Researcher: A methionine just past the end of a helix stands out in this largely polar site on a bacterial zinc transporter. The binder is an antibody Fv, numbered sequentially along each chain.

The target is: MHEHHDHGPCGSDNQCQGCSNHQEKMSFDEKLGMLLNHWIDHNDSHQTDYKKWAAQAKEEGLTDVVAKILEAMQLFQEGNQRLRQAQQIMVMDQE

The starting design is: VH: DVQLQQSGAELVRPGASVKLSCKASGYDFADHIMHWVKQTPVHGLEWIGAILPSSGKTAYSQKFKGKATKTADKSSSTAYMELRSLTSEDSAVYYCTIAGEGQTALAYWGQGTLVTVSS VL: DIVMTQSPKSMSMSVGERVTLSCKASENVYNEVSWYQQKPEQSPKLLIYGASNRATGVPDRFTGSGSATDFTLTLSSVQAEDLADYYCGQDYTLHRTFGAGTKLELK

Here is the predicted structure of the unmutated complex.
Amino acid sequence: MHEHHDHGPCGSDNQCQGCSNHQEKMSFDEKLGMLLNHWIDHNDSHQTDYKKWAAQAKEEGLTDVVAKILEAMQLFQEGNQRLRQAQQIMVMDQE
Amino acid sequence: DVQLQQSGAELVRPGASVKLSCKASGYDFADHIMHWVKQTPVHGLEWIGAILPSSGKTAYSQKFKGKATKTADKSSSTAYMELRSLTSEDSAVYYCTIAGEGQTALAYWGQGTLVTVSS
Amino acid sequence: DIVMTQSPKSMSMSVGERVTLSCKASENVYNEVSWYQQKPEQSPKLLIYGASNRATGVPDRFTGSGSATDFTLTLSSVQAEDLADYYCGQDYTLHRTFGAGTKLELK
Repeated sequence: MHEHHDHGPCGSDNQCQGCSNHQEKMSFDEKLGMLLNHWIDHNDSHQTDYKKWAAQAKEEGLTDVVAKILEAMQLFQEGNQRLRQAQQIMVMDQE
Repeated sequence: DVQLQQSGAELVRPGASVKLSCKASGYDFADHIMHWVKQTPVHGLEWIGAILPSSGKTAYSQKFKGKATKTADKSSSTAYMELRSLTSEDSAVYYCTIAGEGQTALAYWGQGTLVTVSS
Repeated sequence: DIVMTQSPKSMSMSVGERVTLSCKASENVYNEVSWYQQKPEQSPKLLIYGASNRATGVPDRFTGSGSATDFTLTLSSVQAEDLADYYCGQDYTLHRTFGAGTKLELK
């Protein structure tokens, strides 16, 4: 039941039995690319929730709260675009 | 304001080379990917490739590898694209374009450079 | 490469009509789709980014929608100045790809 700090097969490449010798092991760049996609998707799923709750808050007359939620949504969208740019730079001149 | 000023129209013979330029202003040229796009009536808008001026890193569409070469001069904020071994298939309008601040969408476009390859 | 398929290829309409343009991606591009307007002898002008956000200065009659693979651009009431070619493009990959365009003609 102590799996939340499990040092998986890929966590220590030089000492990782099986990971070091496995042809299907992901490179660092492949791992980061997948994480960037995951982070972008996760952030986008929150935008749907923020939008729903902002609409409900507006009907309850919480105008200042709605303004802050909308500001946050814009900042997260800009953040996701920066993460997308990172992915796109990473694929340039892969050596 | 962001501006991308492209070099003037080119009329060239088959087999020659041309070097197109795109002078940028109004933003940090070194830190933004510069994209190049070809437009023809037959194929529409086609991505040629990109360059990140800060590092000189490039990427090319497979179709344009060997045809196009991109460089950038950070001191003059100018990107260049050389097209070699020109044929009639290279006759097109060529654009430089960049994404908007914090965006991936191509928000700013140069005015285009018409290249006509005439035998 | 991600293929962007636009329809229709062209359409004729009267001022004031509602227009819907379609763009379908061959793969999931999330919301990373842009719409462009291009008038004769001009460069493309960004209208919509991130599937549904209007670029600065774009009139409210332009509305983008969709996600994943199916995207639309809607003009609620076409104006004479809207006569142009319209392109969608995906911004999900570094290698941008664009639809073949829709020509909007008056009458």

Modeller: That is target M92, which lies against VH I33, VH L52, VH A59 and VL L94. I label binder residues VH or VL; unlabelled ones belong to the target. Every structure and outcome here is a computed prediction, untested by experiment.

Researcher: The first trial pairs VH A59V, at the alanine against M92, with VL Y30S, at a CDR-L1 tyrosine that hydrogen-bonds to D41. Give me a call: keep, cut, or indifferent?

Modeller: Cut; predicted binding worsens, so the starting design remains our baseline, the best so far. The variant has no reliable pose, which leaves the cause open.

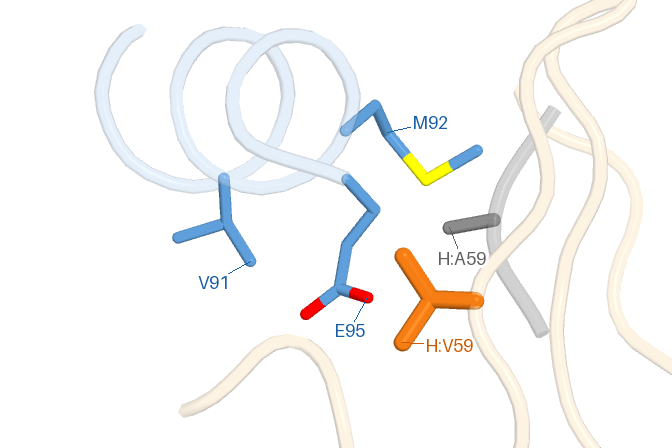
VH A59V near target V91, M92 and E95, with the old side chain gray, the new one orange and target residues blue. Each close-up shows one of several predicted models, with close polar atoms joined by dashes; the description keeps to bonds found in a majority of the models.

Researcher: VL L94 in CDR-L3 rests on Q88, V91 and M92. Tell me what VL L94T does to affinity.

Modeller: It leaves predicted affinity about unchanged, and the baseline stays. Threonine's contacts are uncertain, but the result suggests that leucine's full bulk is dispensable.

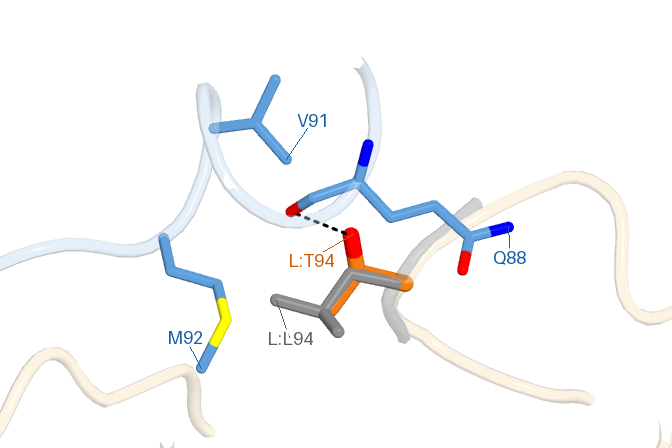
VL L94T beside target Q88, V91 and M92.

Researcher: VH L52 touches I89 and M92, VH A59 touches M92, and VH E101 forms a salt bridge with R82. Would a variant with VH L52A, VH A59P and VH E101L outcompete the baseline?

Modeller: No, it is predicted to lose. Its placement is unclear. A smaller hydrophobic surface, a backbone constrained by proline or the missing charge could each contribute.

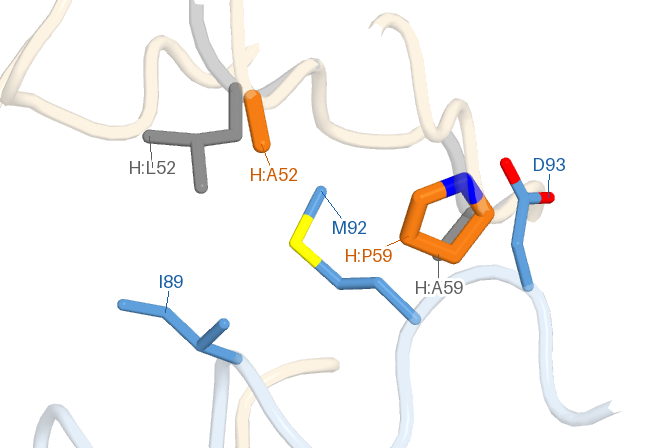
VH A59P and VH L52A near target I89, M92 and D93, with the variant laid onto the earlier pose.

Researcher: VH K57 in CDR-H2 leans on D93, and VL L94 still meets Q88, V91 and M92. Keep, cut, or indifferent for VH K57R with VL L94I?

Modeller: Keep; modelled binding improves, and both enter the baseline. VH R57 hydrogen-bonds to the M92 backbone and lies along M92, D93 and Q94. VL I94 touches Q88 and M92, while VH L52 loses contact with M92. Arginine's broad hydrogen-bonding tip may suit the exposed loop backbone, though this trial cannot divide the credit.

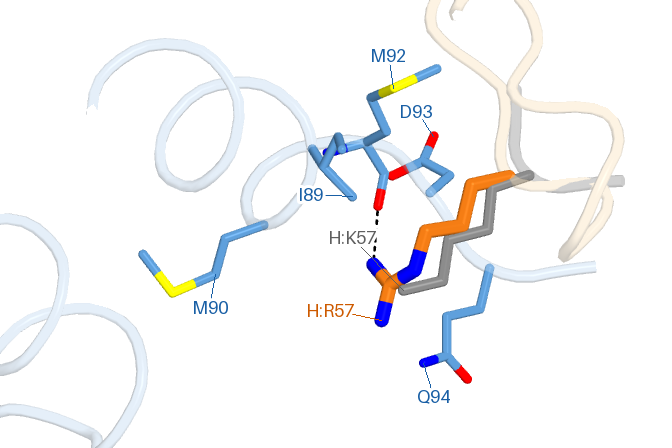
VH K57R among target I89, M90, M92, D93 and Q94.

Researcher: VH A50 grazes M92, VH T58 bonds backbone to backbone with D93, and framework residue VL Y49 brushes Q74. What do VH A50L, VH T58S and VL Y49M together do to affinity?

Modeller: They lower predicted affinity sharply and are dropped. No dependable pose emerges. Serine could in principle keep a backbone bond, while leucine might crowd M92, but that is conjecture.

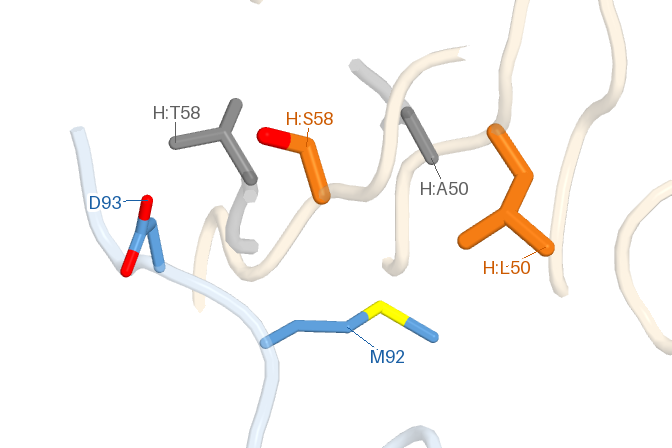
VH T58S and VH A50L beside target M92 and D93.

Researcher: VL E32 hydrogen-bonds to Q81 and pairs with the charge of R84, while VL R96 hydrogen-bonds to Q88. Would VL E32S with VL R96Y outcompete the baseline?

Modeller: No, I expect it to lose, so neither stays. The new contacts are unresolved. Serine cannot form the salt bridge and tyrosine may not replace arginine's bond, so either could be costly.

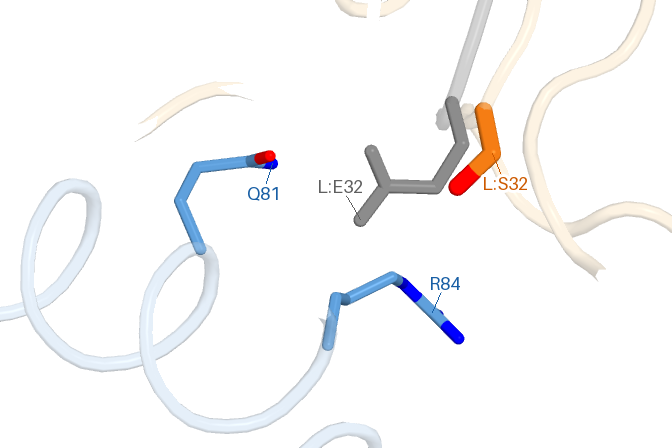
VL E32S facing target Q81 and R84.

Researcher: VH L52 now rests on I89, VL D91 has a backbone hydrogen bond with Q88, and VL T93 only skims Q88. Your call on VH L52W, VL D91T and VL T93Y?

Modeller: Cut; computed binding worsens. The larger aromatic rings might be hard to accommodate, but there is no trustworthy structure to show it.

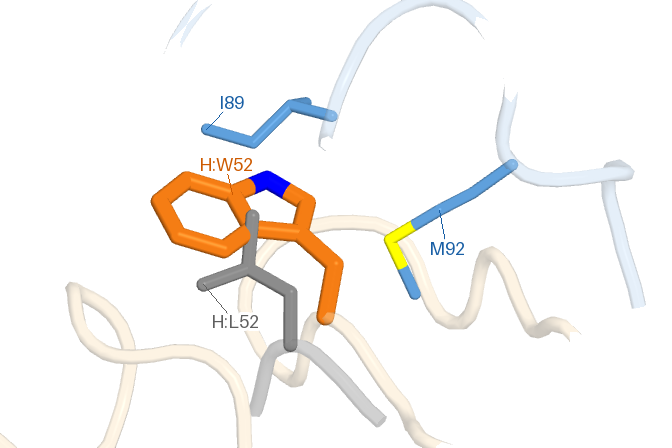
VH L52W near target I89 and M92.

Researcher: VH Q103 in CDR-H3 makes a backbone hydrogen bond with Q85. Tell me what VH Q103H alone does to affinity.

Modeller: It lowers predicted affinity, so glutamine stays. The variant cannot be placed with confidence, and the contacts offer no explanation.

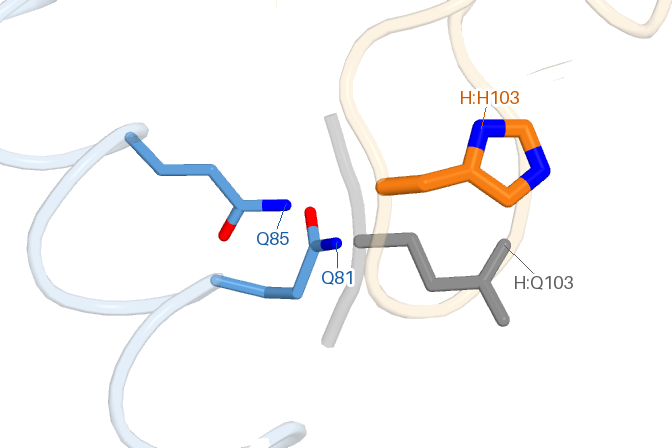
VH Q103H beside target Q81 and Q85.

Researcher: Take that same glutamine, along with VL I94, which sits against Q88 and M92. Would VH Q103T with VL I94T outcompete the baseline?

Modeller: No, the prediction has it losing, with no settled pose. Threonine at VL 94 is neutral against leucine in the starting design, but here it replaces isoleucine, so either substitution could be responsible.

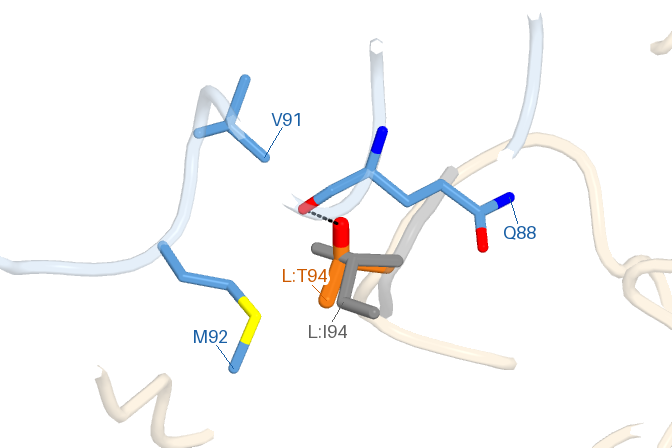
VL I94T near target Q88, V91 and M92.

Researcher: VL Y30 now lies against D41, while VL Y92 covers R84 and has a backbone hydrogen bond with Q88. Keep, cut, or indifferent for VL Y30G with VL Y92Q?

Modeller: Indifferent; predicted binding is flat, and the baseline stands. VL G30 makes no consistent contact, and VL Q92 keeps the backbone bond but leaves R84. Neither ring seems essential.

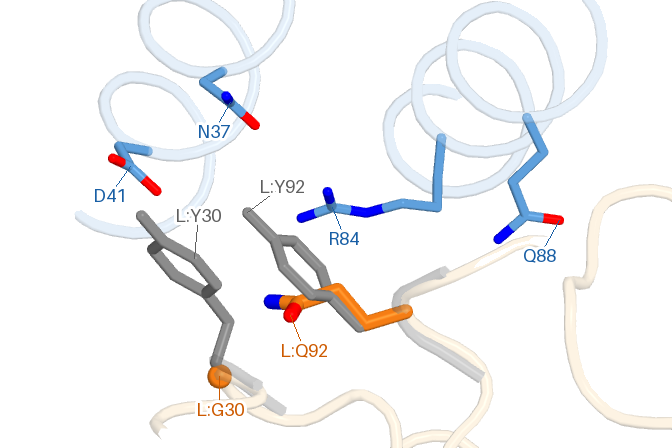
VL Y92Q and VL Y30G with target N37, D41, R84 and Q88.

Researcher: So the baseline still has VL Y30 against D41. What does VL Y30K do to affinity?

Modeller: It raises predicted affinity and joins the baseline. VL K30 forms a salt bridge with D41. As the only substitution, it earns the credit, probably because a positive charge complements aspartate better than a neutral ring does.

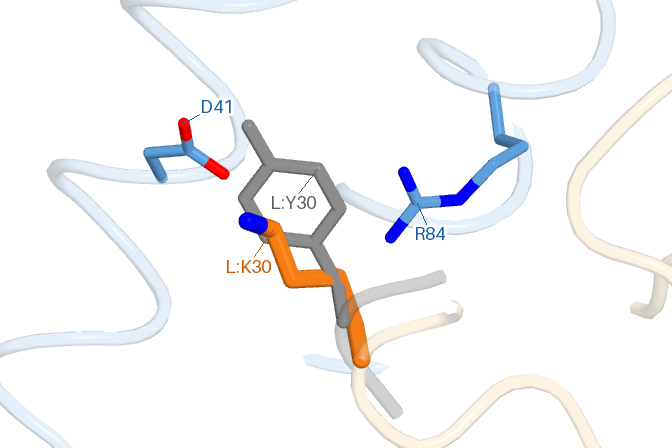
VL Y30K near target D41 and R84.

Researcher: In this baseline, VL I94 nestles against Q88, V91 and M92. Would the VL I94R variant outcompete it?

Modeller: No, it is predicted to lose by a wide margin, so isoleucine stays. No reliable pose is available, but a long, charged side chain plausibly fits poorly against valine and methionine.

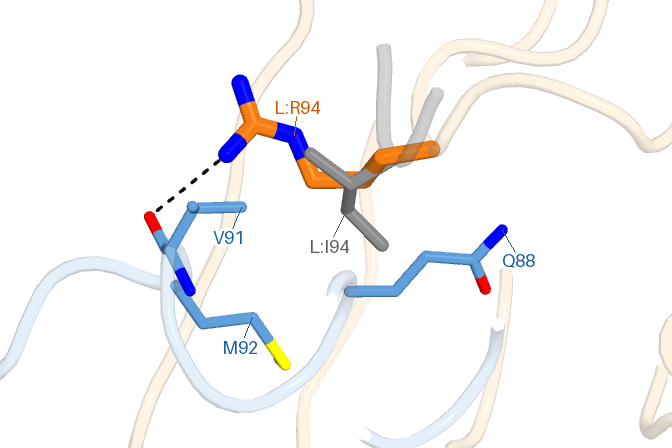
VL I94R beside target Q88, V91 and M92.

Researcher: VH G102 lightly touches E78, Q81 and R82, VH Q103 has its backbone bond with Q85, and VL Y49 has no stable contact. Give me a call on VH G102K, VH Q103Y and VL Y49E.

Modeller: Keep; predicted binding improves greatly, and all three carry forward. VH K102 hydrogen-bonds to Q74 and meets Q77 through packing and a backbone bond. VH Y103 also lies on Q77, and both it and VH G100 make backbone bonds with Q81. VH T104 and VL E32 give up their bonds to Q81, and VH E101 comes against the like-charged E78. VL E49 has no steady partner. The likely gain is a rearranged CDR-H3 gripping further along the helix, but no substitution is isolated.

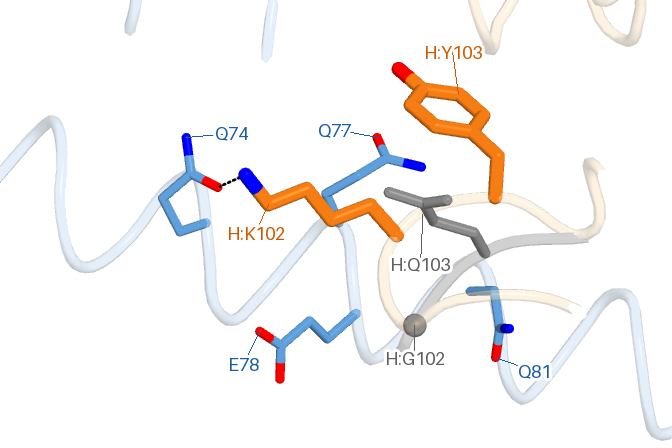
VH G102K and VH Q103Y with target Q74, Q77, E78 and Q81, the old binder laid onto the new pose.

Researcher: Besides touching E78, VH E101 has a salt bridge and a backbone bond with R82. VL Y92 still contacts R84 and Q88. What do VH E101N and VL Y92L do to affinity?

Modeller: They leave computed affinity about the same, so neither is adopted. Both keep their packing and backbone bonds, while VL K30 ends up near the positive R84. Losing the R82 salt bridge may offset relief from E78 repulsion.

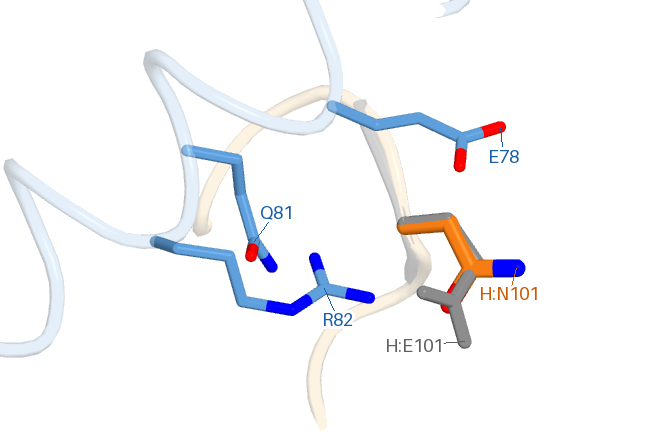
VH E101N beside target E78, Q81 and R82.

Researcher: VH L52 touches I89, VH Y103 engages Q77 and Q81, and VL I94 meets Q88, V91 and M92. Would VH L52F, VH Y103T and VL I94Q together outcompete the baseline?

Modeller: No, they are predicted to lose heavily. VH F52 still touches I89. VH T103 keeps the Q81 bond but loses Q77, and VL Q94 bonds to the Q88 backbone but loses V91. VH E101 and VH K102 also lose backbone bonds. New bonds from VH S55 to Q94 and VH T58 to E95 apparently cannot make up for a looser hold on the helix.

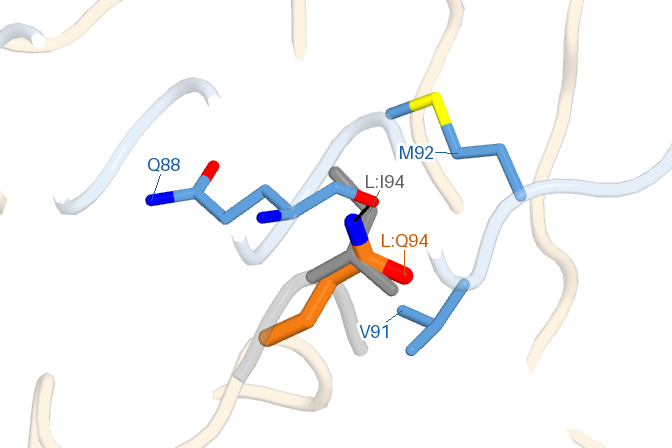
VL I94Q against target Q88, V91 and M92.

Researcher: VH G56 just reaches D93 and E95, VH Y103 retains Q77 and Q81, and VL D91 has its backbone bond with Q88. Keep, cut, or indifferent for VH G56L, VH Y103R and VL D91Q?

Modeller: Cut; modelled binding worsens greatly. VH L56 merely grazes D93, and VL Q91 keeps its bond. VH R103 trades Q77 and Q81 for a backbone bond with Q85, and a Q81 backbone bond passes from VH G100 to VH T104. CDR-H3 seems to slip toward its earlier arrangement, which may outweigh a new salt bridge between VH K102 and E78.

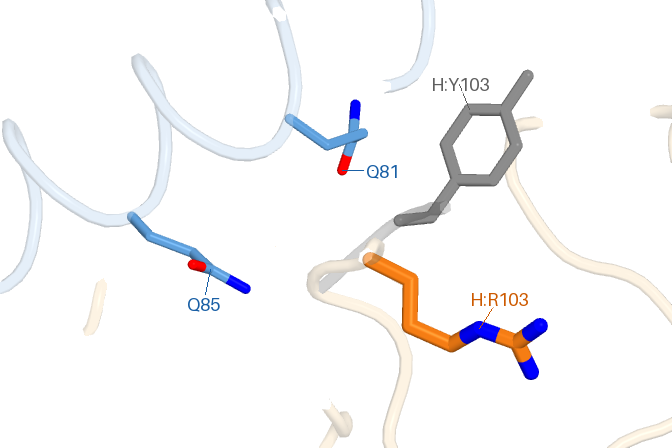
VH Y103R near target Q81 and Q85, with the old binder laid onto the new pose.

Researcher: Which design comes out best overall?

Modeller: The one carrying VH K57R, VH G102K, VH Q103Y, VL Y30K, VL Y49E and VL L94I. Its predicted binding is far better than the starting design's, with moderate confidence in the interface.

Its sequence is: VH: DVQLQQSGAELVRPGASVKLSCKASGYDFADHIMHWVKQTPVHGLEWIGAILPSSGRTAYSQKFKGKATKTADKSSSTAYMELRSLTSEDSAVYYCTIAGEKYTALAYWGQGTLVTVSS VL: DIVMTQSPKSMSMSVGERVTLSCKASENVKNEVSWYQQKPEQSPKLLIEGASNRATGVPDRFTGSGSATDFTLTLSSVQAEDLADYYCGQDYTIHRTFGAGTKLELK

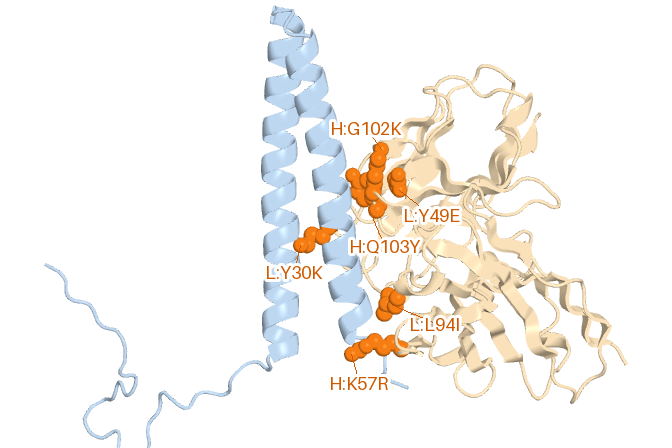
The whole final complex, with the target pale blue, the binder pale orange and side chains that differ from the start as orange spheres.

Researcher: What does this target want from a binder?

Modeller: The predictions favor lysine at VL 30 opposite D41, the only gain traced to a single substitution. Along the glutamine-rich helix, they favor lysine at VH 102 and tyrosine at VH 103, offering hydrogen bonds and packing surface to Q74, Q77 and Q81. Around M92, they favor arginine at VH 57 for the loop backbone and a compact hydrophobic residue, isoleucine, at VL 94. Those choices are supported only in combination.

The favored design also keeps aliphatic VH I33 and VH L52 on I89, the VH T58 backbone on D93, acidic VL E32 opposite R84, and VL R96 bonded to Q88. VH 101 and VL 92 appear more tolerant. The predictions argue against arginine at VL 94, histidine at VH 103, and combinations that loosen CDR-H3 from Q77, even when they add polar contacts elsewhere.